Mutating a minibinder against nucleoside diphosphate kinase

The target is nucleoside diphosphate kinase from Neoptera: MRPRAKMTDARERTFIMIKPDAVQRGLVGKVIQRFEQKGFKLVGLKFLWPGKELLEKHYADLSSKPFFPGMIEYMSSGPVVPMVWEGLNVVKTGRVMLGATDPKDSAPGTIRGDFCIQVGRNGVHGSDSVESANKEIKLWFKPEELADWKRDTEKWIYEF

The starting binder is: GPSPETLAAIKKRVMMLLGMFVPDEGITHEELFSRYSGQARSIIRDVIREFAPELSDEEVKALTRSIFNFARMEVLGITPDELDDDDQ

A model of the two together, with the target as the first chain:
């Protein structure tokens, strides 16, 4: 028998962002649906055309690398949908739900495996750790833009 | 071999794709060229086949190795004399 999850573990948050390619392809609703169907709680969502300054902060660890200008150009080429999702193991589970970074390696049933073909158009970003998630959430959202709300269905998702 | 223009286009596309792969996967640049070298080579091969579909499998393999080494040197700041023997 494995230990039961604690209520505080279900307050974990991740940052998921729908990239410009997936916005152009009309996949926004499909991605949101996947996370809601899983049982995660939406606590933040924006639709914006990000400026280069914001993206430069998001990718700051890469600023000295030859990749950087092309990455900024692509990610600023159109609107994106940054989101914050809350739930048990949401960082790890969110990345499993996205699939492998290269869609051709992504399993059927994952977002990239079902909706994407090429690595340069892989549709979505998800935080790789709780630490990264916290940093990305703080960068893209002000505290007042996150909704502190309760679901009436929590007891049907978790056994606390 | 592909024209110099085609080769430059391949390198530019590869550098962008490998750059996006790193933060999407959540790895270091060192890991890209070691633990994830198979995925990096797969990306490079796919770009080569897109830009130069006429190349044979052997030509694609040779060019993939060349571009992998180019990307590794550019990203890690390693000169050709500093490449190790296991980058085949």
């Amino acid at each position: 028998m494995r230990p039961r999850a604690k209520m505080t573990d279900a307050r974990e948050r991740t940052f998921i962002m729908i990239k410009p390619d997936a916005v152009q392809r009309g996949l926004v609703g499909k991605v949101i649906q996947r996370f809601e169907q899983k049982g995660f709680k939406l606590v933040g969502l924006k639709f914006l055309w990000p400026g280069k300054e914001l993206l430069e902060k998001h990718y700051a660890d890469l600023s000295s690398k030859p990749f950087f200008p092309g990455m900024i150009e692509y990610m600023s080429s159109g609107p994106v949908v940054p989101m914050v999702w809350e739930g048990l193991n949401v960082v790890k589970t969110g990345r499993v739900m996205l699939g492998a970074t290269d869609p051709k390696d992504s399993a059927p049933g994952t977002i990239r495996g079902d909706f994407c073909i090429q690595v340069g158009r892989n549709g979505v970003h998800g935080s790789d750790s709780v630490e990264s998630a916290n940093k990305e959430i703080k960068l893209w959202f002000k505290p007042e833009e996150l909704a502190d709300w309760k679901r009436d269905t929590e007891k049907w998702i978790y056994e606390f | 071999g592909p024209s110099p223009e085609t080769l430059a286009a391949i390198k530019k596309r590869v550098m962008m794709l490998l750059g996006m792969f790193v933060p999407d996967e959540g790895i270091t640049h060192e890991e890209l060229f070691s633990r994830y070298s198979g995925q990096a080579r797969s990306i490079i091969r796919d770009v080569i086949r897109e830009f130069a579909p006429e190349l044979s499998d052997e030509e694609v393999k040779a060019l993939t190795r060349s571009i992998f080494n180019f990307a590794r040197m550019e990203v890690l700041g390693i000169t050709p004399d500093e490449l190790d023997d296991d980058d085949q």

All structures and binding effects here are computed predictions, not experimental measurements.

Against the starting template, Gly19Phe + Val22Met is predicted to leave a far poorer binder, with no reliable bound structure. Both positions are in the binder's first helix, just grazing the target's Leu62, and Gly19 also lies near the target's Phe67 and Met71. A ring may not fit where glycine sat, though the two mutations cannot be separated.

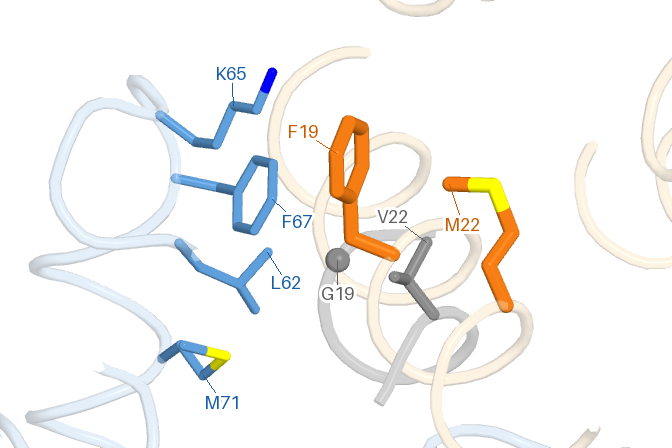
Gly19Phe + Val22Met near target Leu62, Lys65, Phe67 and Met71, with old side chains gray, new ones orange and target residues blue. Throughout, dashed lines are the polar contacts of just the one model drawn; the text counts only contacts that most of the models share.

The predicted effect of Val22Ile + Glu25Lys + Glu50Asp on binding is a reduction. Ile22 reaches the target's Phe67, and Asp50, in the second helix, hydrogen bonds to the target's Gln118. But Lys25 loses glutamate's hydrogen bond to target Thr101, and the binder's Asp24 trades target Lys19 and Asn122 for Arg112. Reversing a charge beside these basic target residues may outweigh the gains.

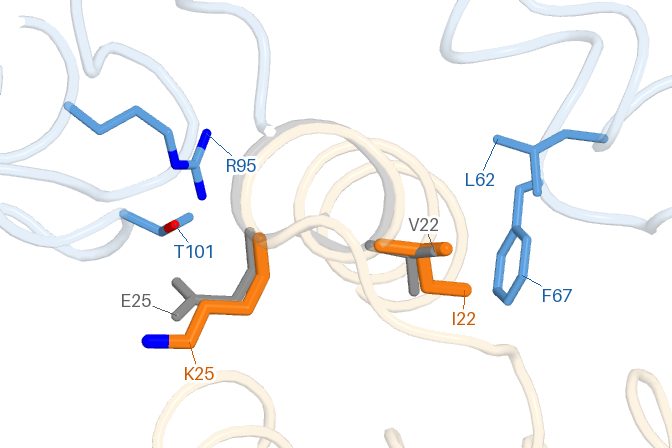
Glu25Lys and Val22Ile with target Leu62, Phe67, Arg95 and Thr101.

The model suggests that Phe21Leu + Ser42Gly leaves affinity much lower than before. Phe21 rested against the target's Thr101, and Ser42 hydrogen bonded to its Lys104. No dependable complex emerges, so I can only infer that a smaller hydrophobe, a lost hydroxyl or a helix loosened by glycine is costly.

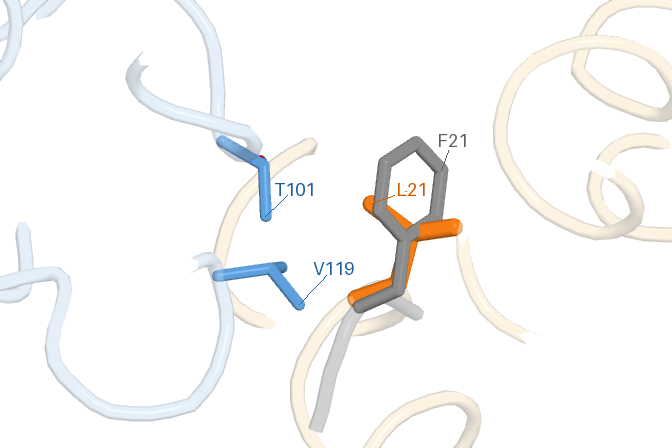
Phe21Leu beside target Thr101 and Val119.

Where Phe21Met + Glu74Asp is made, predicted affinity falls steeply, again without a trustworthy pose. Glu74, in the third helix, only brushed the target's Pro66. That makes the missing ring at binder position 21 the likelier cause, as flexible methionine offers no comparable flat face.

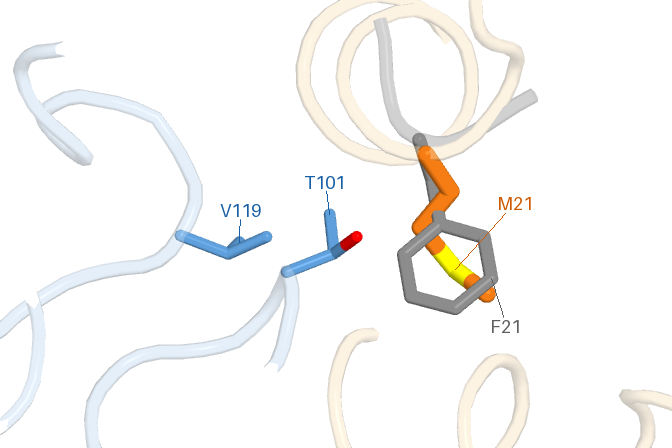
Phe21Met laid onto the earlier design's pose, with target Thr101 and Val119.

Met16Ser + Gln39Gly is predicted to make a much poorer binder than the template, one the model cannot place with confidence. The original residues hardly met the target's Gly70 and Asp105, respectively, so contacts explain little. Both replacements favor helix less, which could matter.

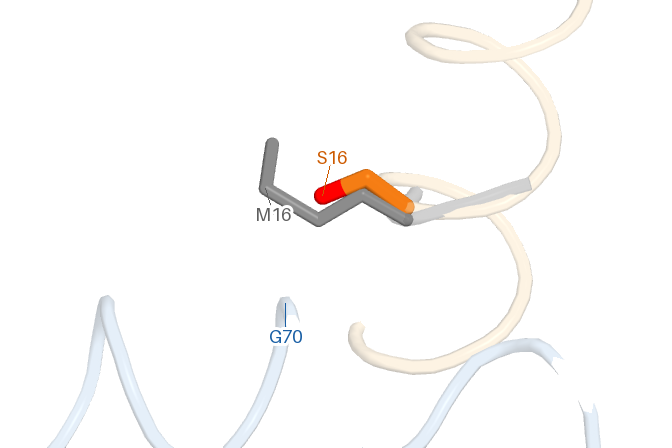
Met16Ser laid onto the earlier design's pose, near target Gly70.

For Asp24Leu + Glu74Gln, the computed effect on binding is a large reduction, and the binding mode is unresolved. Asp24 formed a salt bridge with the target's Lys19 and hydrogen bonded to its Asn122. Leucine can do neither, which probably matters more than altering the peripheral Glu74.

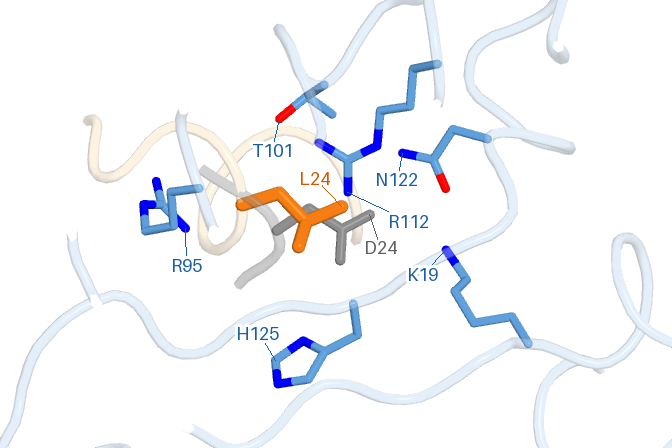
Asp24Leu among target Lys19, Arg95, Thr101, Arg112, Asn122 and His125.

The model suggests that Phe21Met + Glu25Asp + Asp46Val leaves affinity far lower, with no convincing complex. The ring at 21 goes again, the acid that bonded to target Thr101 shortens, and the salt bridge from Asp46 to target Lys104 becomes impossible. Any of these could contribute.

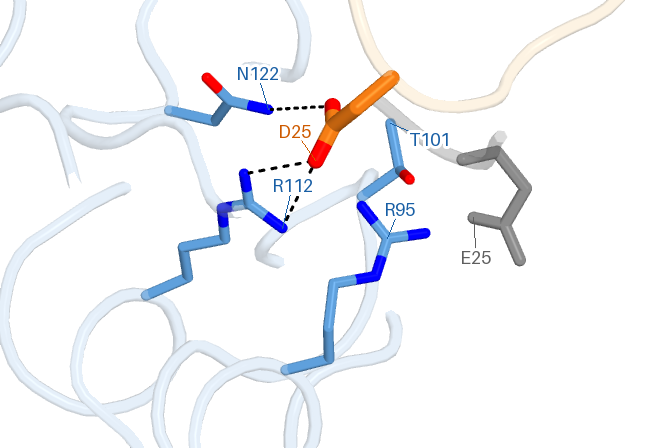
Glu25Asp with target Arg95, Thr101, Arg112 and Asn122.

With Leu17Val + Pro23Phe + Gln39Lys, predicted affinity climbs sharply, and this becomes the template. Pro23 touched the target's Tyr59 and Leu62, while Phe23 also reaches His58 and His125, apparently filling the pocket better. Val17 keeps target Val119 and adds Gly120. Lys39 gives the second helix salt bridges to the target's Asp102 and Asp105, a sensible match for an acidic patch. Elsewhere, the binder's Lys12 pairs with target Glu73. The three mutations share the credit.

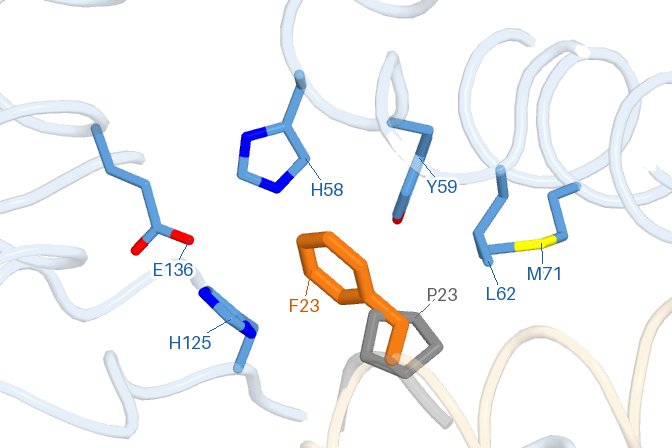
Pro23Phe with target His58, Tyr59, Leu62, Met71, His125 and Glu136.

Against the new template, Val17Met + Ile43Trp + Val75Trp is predicted to give a far poorer binder. Trp43 gains a hydrogen bond to target Asp102, but Met17 loses Gly120 and Trp75 loses the backbone hydrogen bond to Lys65. The binder's Leu18 and Val22 also come away from target Phe67, so the added bulk may disturb the fit.

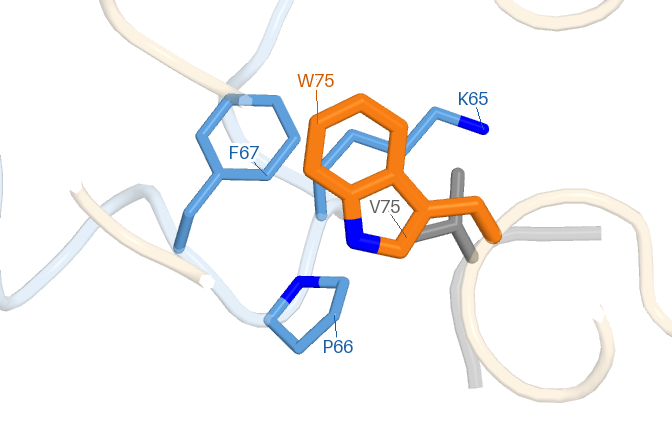
Val75Trp beside target Lys65, Pro66 and Phe67.

The modelled effect of Met20Phe + Asp24Glu on binding is an improvement, and both are carried forward. Phe20 keeps methionine's contacts with the target's Met71 and Met75 and adds Tyr59 and Tyr74, an aromatic setting that suits a ring. Glu24, one carbon longer than aspartate, keeps the salt bridge to target Arg112, adds one to Arg95, and hydrogen bonds to His125 and the Gly126 backbone. Either or both could drive the gain.

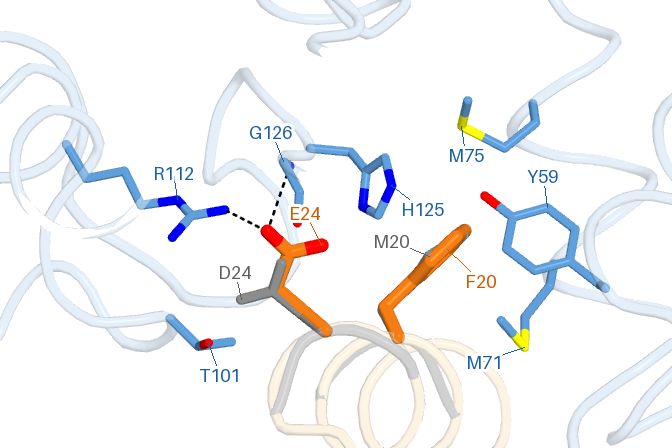
Asp24Glu and Met20Phe with target Tyr59, Met71, Met75, Thr101, Arg112, His125 and Gly126.

The model suggests that Val22Arg + Asp46Glu leaves affinity about where it was, so the template stays. Arg22 leans on the target's Leu62 instead of Phe67, and Glu46 preserves the salt bridge to target Lys104. These look like roughly even trades.

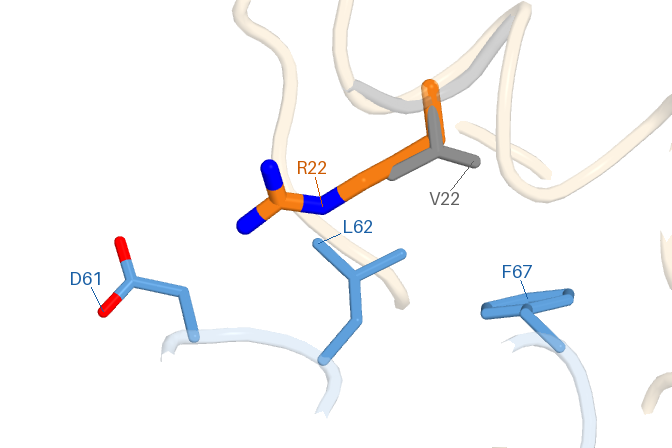
Val22Arg near target Asp61, Leu62 and Phe67.

Where Met15Leu + Phe20Lys is made, predicted affinity drops heavily. Leu15 retains methionine's contacts with the target's Pro66 and Phe67. Lys20 gains a hydrogen bond to the target's Gly120 backbone but gives up Tyr59, Met71 and Met75 and brings its charge close to Arg121. Lost hydrophobic contact plus repulsion is the likely explanation.

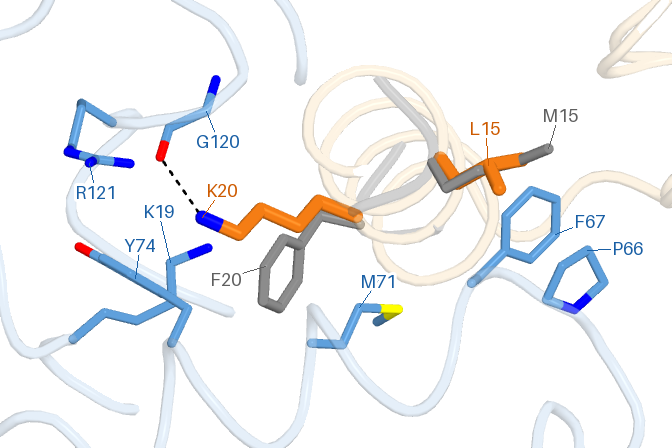
Phe20Lys and Met15Leu with target Lys19, Pro66, Phe67, Met71, Tyr74, Gly120 and Arg121.

Relative to the template, Arg13Thr + Glu24Gln is predicted to leave a much weaker binder, with no credible docked structure. Removing Arg13 should, if anything, ease repulsion from the target's Arg121. Glutamine has glutamate's length but cannot form its salt bridges to target Arg95 and Arg112, so I suspect the lost charge.

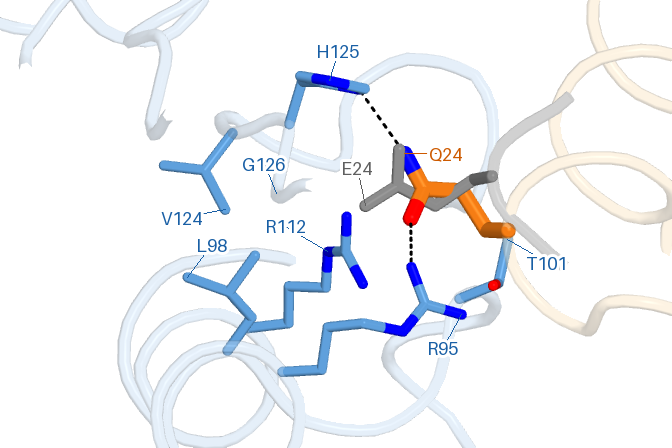
Glu24Gln among target Arg95, Leu98, Thr101, Arg112, Val124, His125 and Gly126.

The predicted effect of Met15Leu + Glu25Ser is roughly neutral, and neither is kept. Leu15 still meets the target's Pro66 and Phe67, and Ser25 still hydrogen bonds to Thr101, although the binder's Glu24 loses its bonds to target Arg95 and Gly126. Since Leu15 is tolerated here, Phe20Lys looks more responsible for the earlier drop.

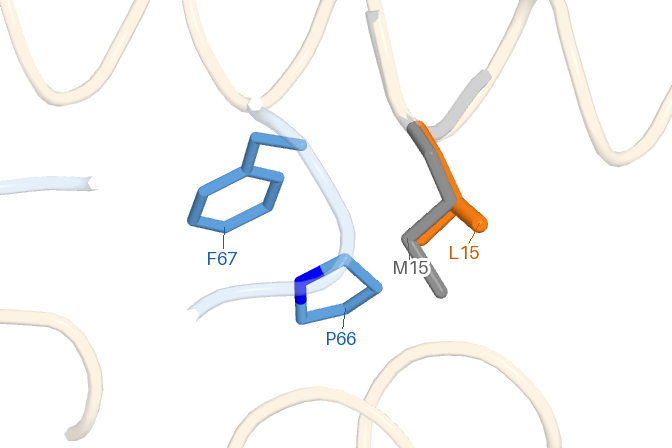
Met15Leu beside target Pro66 and Phe67.

The model suggests that Val17Tyr + Gly19Tyr leaves affinity far below the template's. Tyr17 touches the same target residues as valine, while Tyr19 meets the target's Phe67 and hydrogen bonds to its Lys65. However, the binder settles in a different position, and its Met15 loses target Pro66 and Phe67. As in the first round, a ring at 19 may be too big.

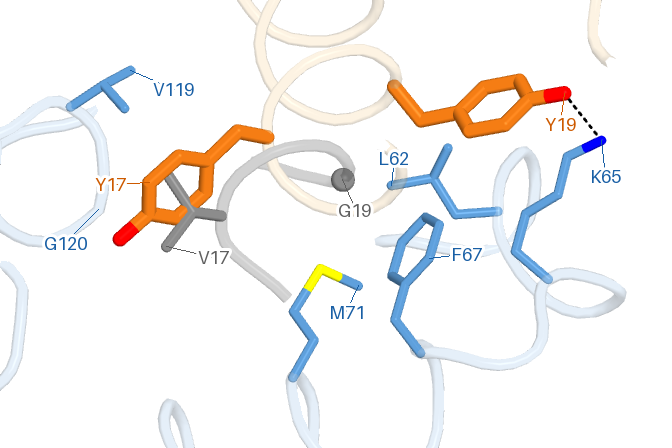
Gly19Tyr and Val17Tyr with target Leu62, Lys65, Phe67, Met71, Val119 and Gly120.

With Met16Arg + His29Pro, predicted affinity climbs, and this becomes the template. Arg16 stays against the target's Gly70 and Tyr74 but loses Met71 and sits near Arg121, while the binder's Arg13 moves clear of that same arginine. Pro29, in the second helix, keeps target Lys65 and swaps Leu62 for Phe67, with the binder's Val22 picking up Leu62. Proline may stiffen this region, but the contacts do not clearly explain the gain.

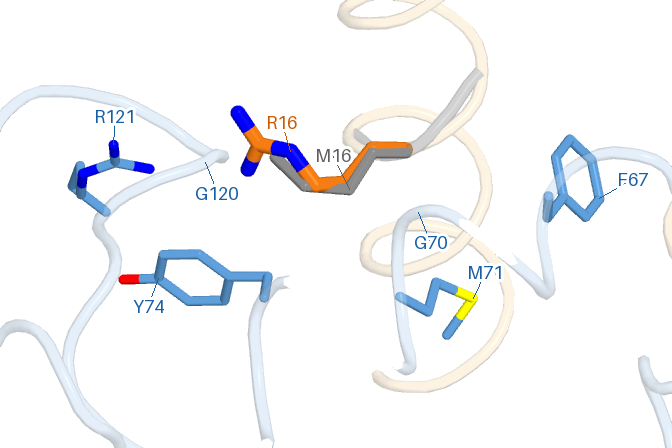
Met16Arg with target Phe67, Gly70, Met71, Tyr74, Gly120 and Arg121.

Against that template, Phe23Tyr + Val75Ile is predicted to leave a poorer binder. Tyr23 adds hydrogen bonds to the target's His58 and Glu136, and Ile75 keeps valine's contacts. Yet the binder's Val17, Val22 and Leu32 lose target Gly120, Leu62 and Phe67, respectively. The new bonds may not repay the cost of burying a hydroxyl and loosening the fit elsewhere.

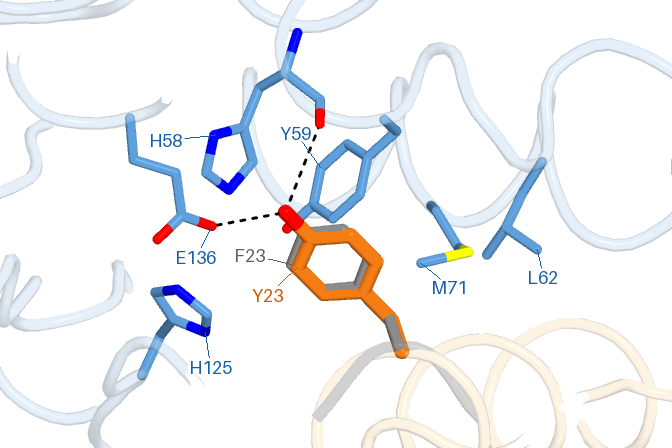
Phe23Tyr with target His58, Tyr59, Leu62, Met71, His125 and Glu136.

The best design overall carries Met16Arg + Leu17Val + Met20Phe + Pro23Phe + Asp24Glu + His29Pro + Gln39Lys. It has a confidently modelled interface and is predicted to bind far better than the start: GPSPETLAAIKKRVMRVLGFFVFEEGITPEELFSRYSGKARSIIRDVIREFAPELSDEEVKALTRSIFNFARMEVLGITPDELDDDDQ

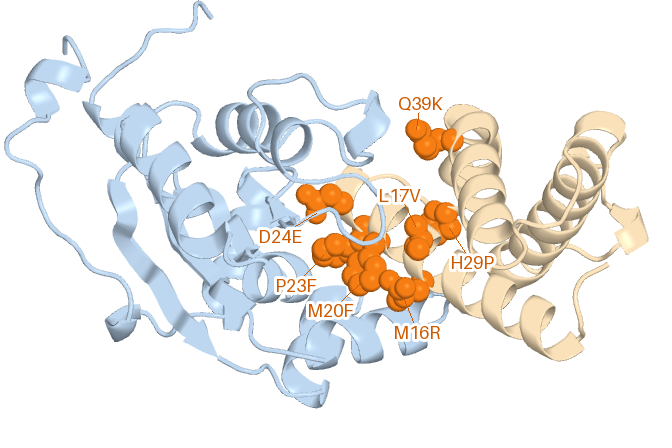
The final complex, with the target pale blue, the binder pale orange and side chains that differ from the start as orange spheres.

For this target, the predictions favor a first helix that carries most of the interface. It needs phenylalanine at 20 against the target's tyrosines and methionines, at 21 against Thr101 and Val119, and at 23 between His58, Tyr59, Leu62 and His125. An acid belongs at binder position 24, preferably glutamate, to reach target Arg95 and Arg112. Compact Val17 and Gly19 appear to allow a close approach.

Around that core, the predictions favor nonpolar binder residues at 15, 18, 29, 32 and 75 around target Phe67, a hydrogen bond from 25 to Thr101, and matched charges: binder Lys12 with target Glu73, Lys39 with Asp102 and Asp105, and an acid at 46 with Lys104. They argue against extra bulk at 17, 19, 43 or 75, lysine at 20, losing the ring at 21, a hydroxyl on the ring at 23 and a neutral residue at 24. Every round combined mutations, so each of these preferences remains an inference.